# Point mutations in a nanobody designed against an MmcQ/YjbR family protein

The target is an MmcQ/YjbR family DNA-binding protein from an unclassified member of the Acidobacteriota, and the sequence may represent one domain of it.

Target sequence: MSPRNRVTFDTVREIGRQLPGVEAGTAYGSPMLRVNGRIFTGIAVNRQAEPDSLMVYVADFEQRDMLLEEDPDTYYVKPHYERAPVVLVRLSRVTREALEDLVRGAHRIVSRMPPARGRARKPAARRPRSLGRGSTRRP

Starting nanobody sequence: DVQLQASGGGSVQAGGSLRLSCVASQNIDDFVYMGWYRQVPGSQRERVALIFGSRTYYAGSVEGRFTISRDNAKNSIYLQMNNLKPEDSAVYYCRAKDPGNYWGQGTQVTVSS

This is the structural model for those sequences.
């Protein structure tokens, strides 16, 4: 049947493990991936996002608009997310090939940002991370 | 430094074909997307075609006539332009995007009636 039914966040982790400097973790109890202390993709937690939606950085608003136009059944945006160059991805609909392109792209974008402010002195800091952030602390 | 070298422009009659090439100074898998833009004097640069990973996107005015493609071994993208029209006359630029934004020099395409 459709390969789209088999994409999950474990798929995202698998792709992320192939990329340099990626750390898996959680934010607000939801899984996410970081590079240079910044989240570049993760399960969207804002109430405006549908269940099983992945938040992914894109290169610019031009790329977002093209994704929304090309496949509005897979890609969407909500007001909470509109001001950042991110797109929401329905994991139940995205193909693995498209997901690989998106995750690799987000990694390139965020890895070129300055590191997150303040590296954690202890493991397991439980601080929220925002889109476009610095490295961390905690609590 | 990323350098992009565009070539393949020229003069053709309406209905003709041209193939543009853009060679990058680095592995093009490192970019988020690449594409072709064009500009006529006095106007802003307009998007013609983009390639994102395995997907391609076209301006409506060129869809069905132009094809963007990629050859990773040659660090290059191409624009095959078929059934050219006088309104396709412009300077064509290649672009590469990661967080940075890189432009090649233009190559002139002139289509005469």
């Amino acid at each position: 049947m459709s390969p789209r039914n088999r994409v999950t966040f474990d798929t995202v982790r698998e792709i992320g493990r192939q990329l340099p400097g990626v750390e898996a973790g959680t934010a607000y109890g939801s899984p996410m991936l970081r590079v240079n202390g910044r989240i570049f993709t993760g399960i969207a937690v804002n109430r405006q996002a549908e269940p099983d939606s992945l938040m992914v950085y894109v290169a610019d608003f031009e790329q977002r608009d093209m994704l929304l136009e090309e496949d509005p059944d897979t890609y969407y945006v909500k007001p909470h997310y509109e001001r950042a160059p991110v797109v929401l991805v329905r994991l139940s609909r995205v193909t693995r090939e498209a997901l690989e392109d998106l995750v690799r792209g987000a990694h390139r974008i965020v890895s070129r940002m300055p590191p997150a402010r303040g590296r954690a002195r202890k493991p397991a800091a439980r601080r929220p991370r925002s889109l476009g952030r610095g490295s961390t602390r905690r609590p | 430094d990323v350098q992009l070298q565009a070539s393949g422009g020229g003069s053709v009659q309406a209905g003709g074909s041209l193939r543009l090439s853009c060679v990058a100074s680095q592995n093009i898998d490192d970019f988020v997307y690449m594409g072709w833009y064009r500009q006529v004097p006095g106007s802003q640069r307009e998007r013609v075609a983009l390639i994102f990973g395995s997907r391609t996107y076209y301006a409506g005015s060129v869809e069905g006539r132009f094809t963007i493609s990629r050859d990773n071994a040659k660090n290059s993208i191409y624009l095959q332009m078929n059934n050219l029209k006088p309104e396709d006359s412009a300077v064509y630029y290649c672009r590469a995007k990661d967080p940075g934004n890189y432009w090649g020099q233009g190559t002139q395409v002139t289509v005469s009636s």

The site is mostly helical. The target presents acidic Asp60, Glu62, Glu97 and Asp101, basic Arg104, Arg108 and Arg112, and nonpolar Ala59, Met66 and Ile109. All structures and reported effects come from computational prediction, not measurement.

Each variant carries one nanobody mutation and is compared with the current lead, initially the starting design. Numbering is sequential along each chain, and CDR1 to CDR3 are the nanobody's binding loops.

1. The first variant has arginine in place of Phe31, a CDR1 residue that grazes target Arg108. It ranks worse and is set aside. Arg31 lies against target Arg104, Gly105 and Arg108, and binder Asp29 gains a salt bridge to Arg108. However, binder Val32 loses target Ala59 and Ile109, and these losses, with the crowding of positive charges, may outweigh the gain.

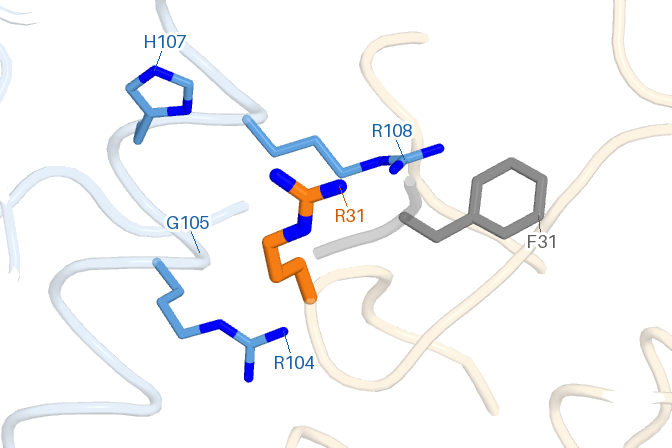
Arginine in place of Phe31 near target Arg104, Gly105 and Arg108, with the old binder overlaid on the new pose (old side chain gray, new one orange, target blue). The close-ups each come from a single predicted structure, whose polar contacts are dashed; the text counts only contacts that most of the models share.

2. Valine is tested in place of Lys97, which rests on target Ala59 and Asp60 from CDR3. The mutation is expected to help, and this variant becomes the current lead. Val97 touches the same residues only lightly, while binder Pro99 gains target Ala59 and loses Arg112. Lysine forms no salt bridge here, so a short nonpolar side chain may fit with less cost.

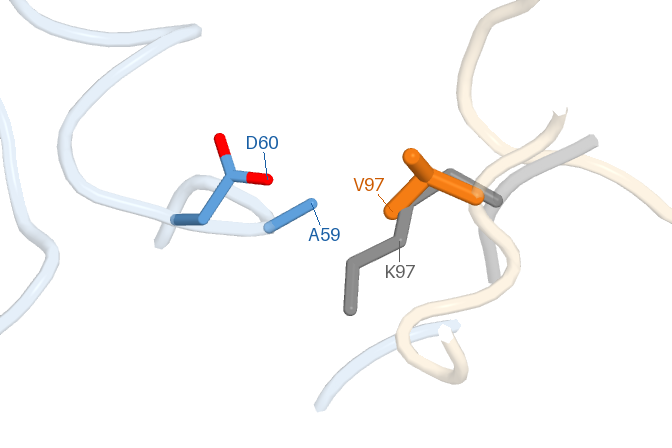
Valine in place of Lys97, with target Ala59 and Asp60.

3. Arginine in place of Phe31 is tried again, now alongside Val97, where the phenylalanine still only brushes target Arg108. This time the variant ranks better and takes over as the current lead. Arg31 packs against target Arg104 and Arg108 despite their shared charge. Binder Asp29 and Asp30 form salt bridges to Arg108 and Arg104 respectively, and binder Asn27 gains a backbone hydrogen bond to Arg108. The benefit may come from this rearrangement of CDR1, and it evidently depends on the residue at position 97.

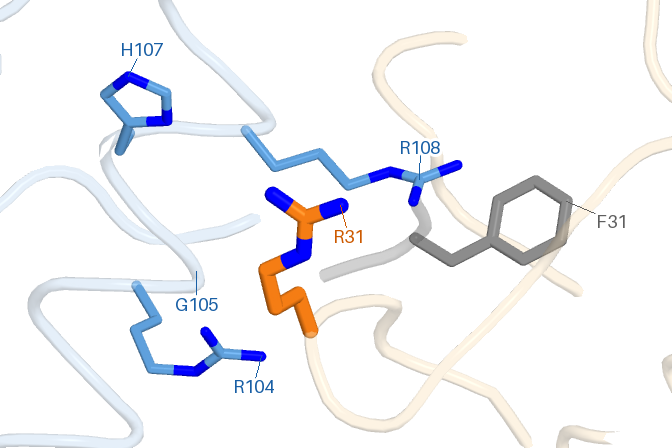
Arginine in place of Phe31 near target Arg104, Gly105 and Arg108, with the old binder overlaid on the new pose.

4. Pro99 in CDR3 sits against target Ile109 and Arg112. With lysine in its place, the design ranks far worse. Lys99 finds no stable partner, the pose shifts, and CDR1 contacts with target Arg104 and Arg108 are lost. Proline's rigid ring probably both shapes the loop and covers Ile109.

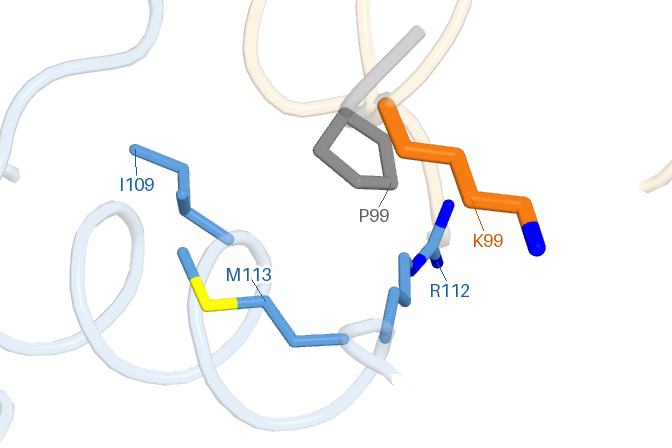
Lysine in place of Pro99, with target Ile109, Arg112 and Met113.

5. This variant has phenylalanine in place of Tyr57, a CDR2 residue lying on target Met66. Removing the hydroxyl is expected to hurt badly. Phe57 keeps Met66 and adds target Glu70, while binder Asp30 loses its salt bridge to target Arg104. These changes do not readily explain so large a drop.

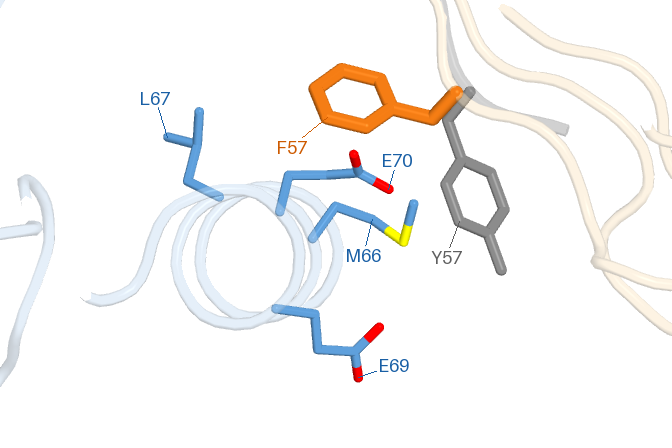
Phenylalanine in place of Tyr57, with target Met66, Leu67, Glu69 and Glu70.

6. Glutamine in place of Arg31 removes the positive charge lying against target Arg104 and Arg108. The variant ranks far worse. Gln31 touches Arg104 and hydrogen bonds to the backbone of target Gly105, but binder Asn27, Asp30 and Tyr33 each lose a polar contact. Arginine's support for the surrounding loop appears to matter more than any repulsion.

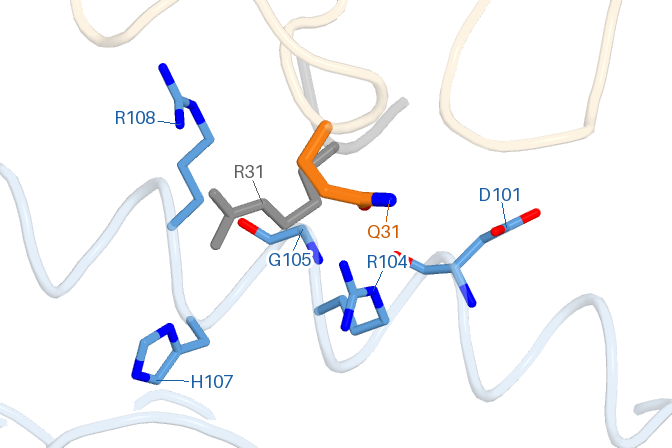
Glutamine in place of Arg31, with target Arg104, Gly105 and Arg108.

7. Aspartate in place of Pro99 puts an acid where the ring meets target Ile109 and Arg112. The result ranks well below the current lead. Asp99 touches Arg112 without forming a salt bridge and gives up Ile109, and several CDR1 bonds disappear. A complementary charge seemingly cannot replace proline's shape.

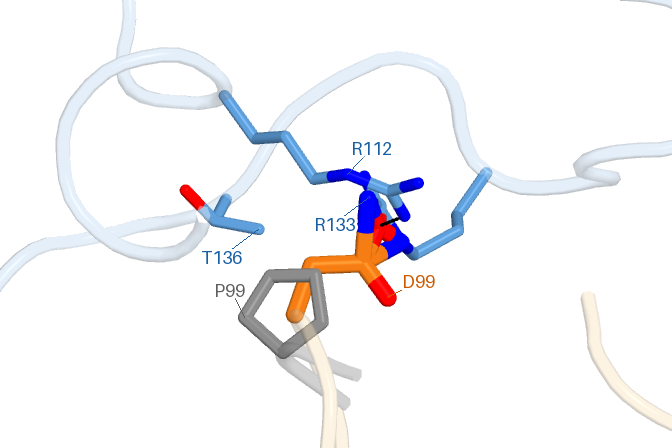
Aspartate in place of Pro99 near target Arg112, with the old binder overlaid on the new pose.

8. Leucine in place of Arg31 sets a nonpolar side chain where arginine contacts target Arg104 and Arg108. It is expected to hurt. Leu31 only skims target Arg108 and Arg112, and binder Asp29 and Asp30 trade their salt bridges for backbone hydrogen bonds. Again, the CDR1 arrangement seems to rely on arginine.

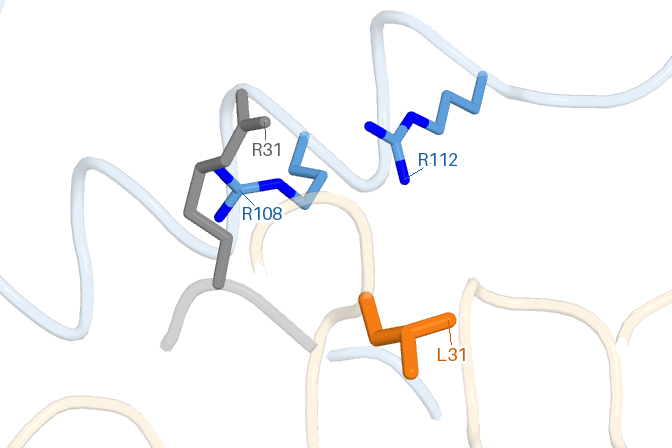
Leucine in place of Arg31 near target Arg108 and Arg112, with the old binder overlaid on the new pose.

9. Asp98 in CDR3 forms salt bridges with target Arg108 and Arg112. Serine in its place ranks far worse. The nanobody adopts a different pose, in which Ser98 hydrogen bonds to target Asp101. This suggests that the aspartate anchors CDR3 on the basic patch.

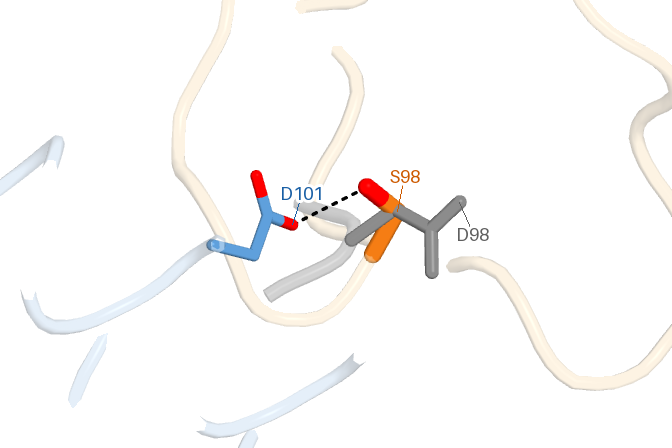
Serine in place of Asp98 near target Asp101, with the old binder overlaid on the new pose.

10. The next mutation is phenylalanine in place of Leu50, which contacts target Met66 from CDR2. It is expected to hurt substantially. Phe50 still reaches Met66, but binder Tyr33 loses its hydrogen bond and packing with target Glu62. The larger ring may crowd this part of the interface.

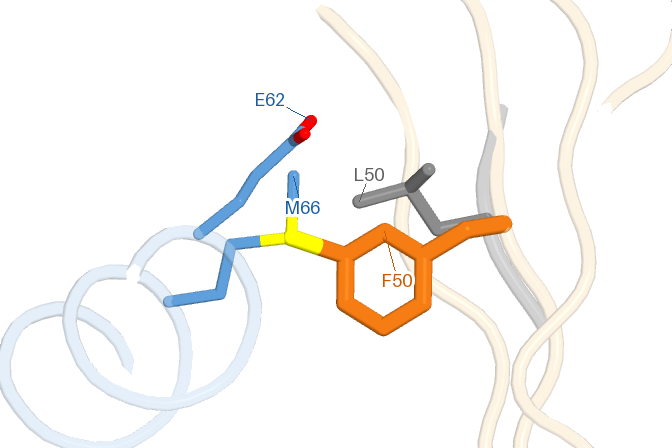
Phenylalanine in place of Leu50, with target Glu62 and Met66.

11. Glycine in place of Pro99 removes the ring that covers target Ile109 and Arg112. The variant ranks far worse. Gly99 has only a faint contact with Arg112, and binder Tyr33 separates from target Glu62. As with lysine and aspartate, lost rigidity and lost packing on Ile109 are the likely costs.

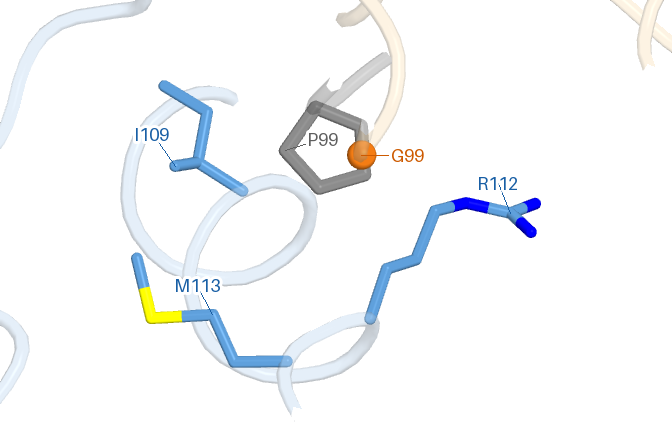
Glycine in place of Pro99, with target Ile109, Arg112 and Met113.

12. Phenylalanine is put in place of Asp29, the CDR1 residue that forms a salt bridge with target Arg108. This design ranks worse than the current lead. Phe29 makes no lasting target contact, and binder Asn27 and Asp30 lose their existing bonds to target Arg108 and Arg104. New contacts from binder Asp30 and Val32 apparently do not make up for the lost charge pairing.

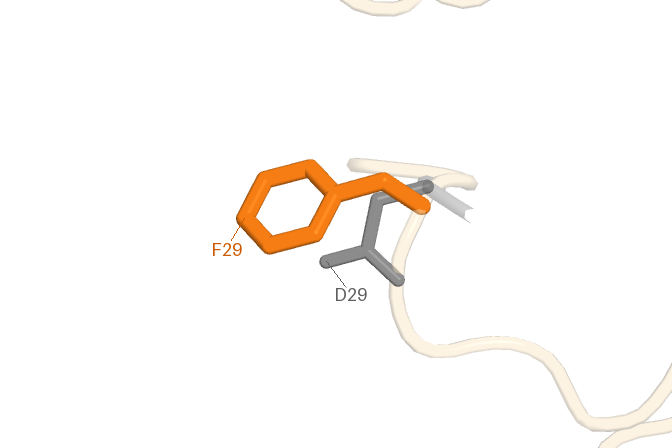
Phenylalanine in place of Asp29, with the old binder overlaid on the new pose and no target residue near enough to draw.

13. Glutamate in place of Arg31 reverses the charge facing target Arg104 and Arg108. The variant ranks far worse, and no reliable pose is predicted, so its contacts cannot be interpreted. Simple charge matching is a poor guide here, perhaps because a further acid beside binder Asp29 and Asp30 unsettles the loop.

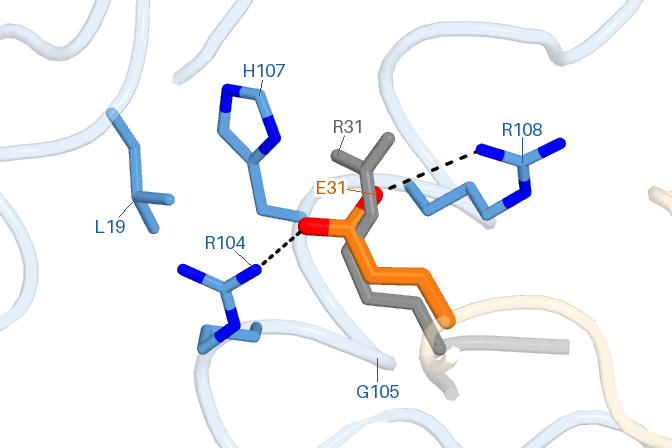
Glutamate in place of Arg31, with target Arg104, Gly105 and Arg108.

14. Arg95 in CDR3 forms salt bridges with target Asp60 and Glu62. Alanine in its place is expected to hurt severely. The prediction yields no dependable pose, consistent with these charge pairs holding the nanobody on the acidic patch.

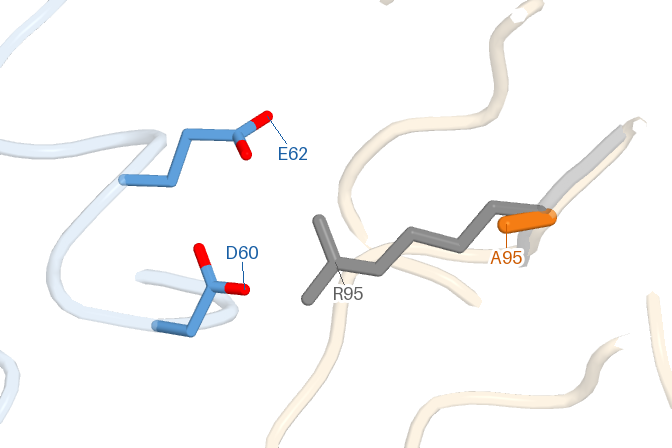
Alanine in place of Arg95 near target Asp60 and Glu62, with the variant overlaid on the earlier design's pose.

15. Threonine in place of Leu50 shortens the side chain resting on target Met66. The variant ranks better and becomes the current lead. Thr50 retains the Met66 contact, and no new contact accounts for the gain. Together with the phenylalanine result, this suggests that the position favors a smaller residue.

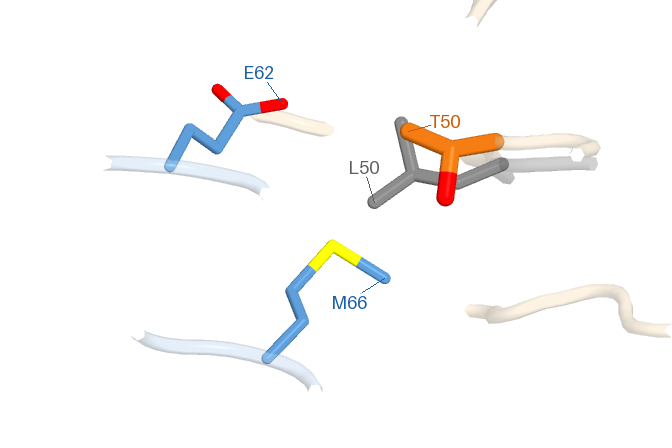
Threonine in place of Leu50, with target Glu62 and Met66.

16. Tyrosine in place of Arg95 sets a large neutral side chain where arginine pairs with target Asp60 and Glu62. The design ranks far worse, and its placement on the target is uncertain. Since neither alanine nor tyrosine substitutes, the positive charge is probably what matters.

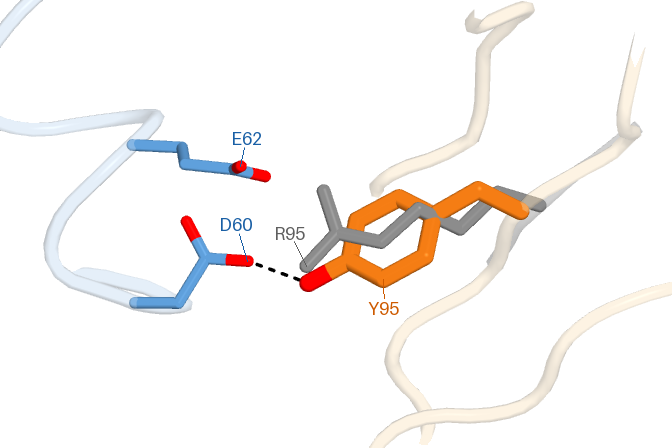
Tyrosine in place of Arg95, with target Asp60 and Glu62.

17. Tyr33 in CDR1 lies across target Ala59, Glu62, Gln63 and Met66, and hydrogen bonds to Glu62. With histidine in its place, the variant falls far behind the current lead. No trustworthy pose emerges. The smaller ring probably cannot supply both the broad packing and the reach of tyrosine's hydroxyl.

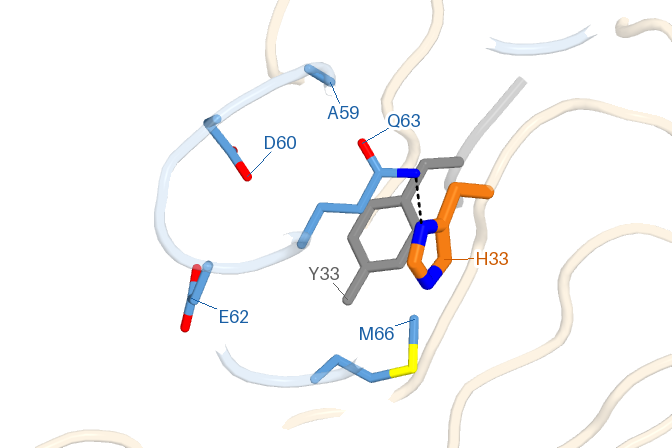
Histidine in place of Tyr33, with target Ala59, Asp60, Glu62, Gln63 and Met66.

The best design overall is variant 15, which carries Arg31, Thr50 and Val97. It ranks far better than the starting nanobody, and its interface is predicted with confidence.

Final nanobody sequence: DVQLQASGGGSVQAGGSLRLSCVASQNIDDRVYMGWYRQVPGSQRERVATIFGSRTYYAGSVEGRFTISRDNAKNSIYLQMNNLKPEDSAVYYCRAVDPGNYWGQGTQVTVSS

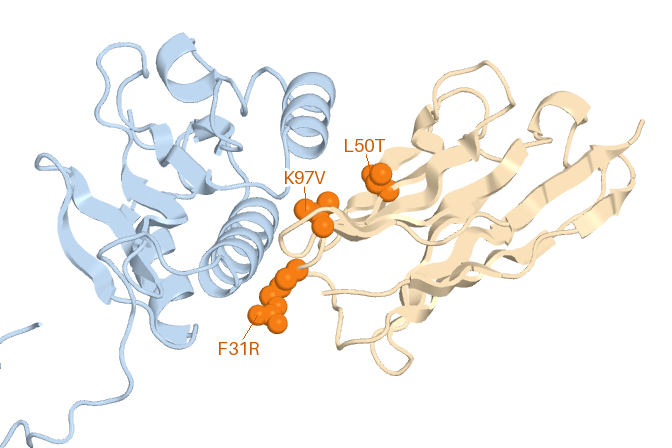
The final complex, with the target in pale blue, the binder in pale orange and side chains that differ from the start as orange spheres.

The predictions favor a binder that meets both charged patches of this target. On the acidic side, binder Arg95 pairs with target Asp60 and Glu62, and Tyr33 combines broad packing with a hydrogen bond to Glu62. Framework Tyr37 and Arg47 also engage Glu62. On the basic side, binder Asp98 bridges target Arg108 and Arg112, and Asp29 pairs with Arg108. Binder Phe52 and Ser54 contact the region around target Asp101, although neither is varied here.

Elsewhere the predictions favor particular shapes: a rigid proline at binder position 99 over target Ile109, a compact valine at 97 beside Ala59, and a small threonine at 50 and a tyrosine at 57 against Met66. Position 31 prefers arginine despite the neighboring target arginines, a benefit seen with Val97 but not with Lys97.

The changes predicted to weaken binding are neutralizing Asp29, Arg95 or Asp98, adding bulk at position 50, replacing Pro99, and trimming either Tyr33 or Tyr57. Acids introduced at positions 31 and 99 are also disfavored, even though both positions face target arginines.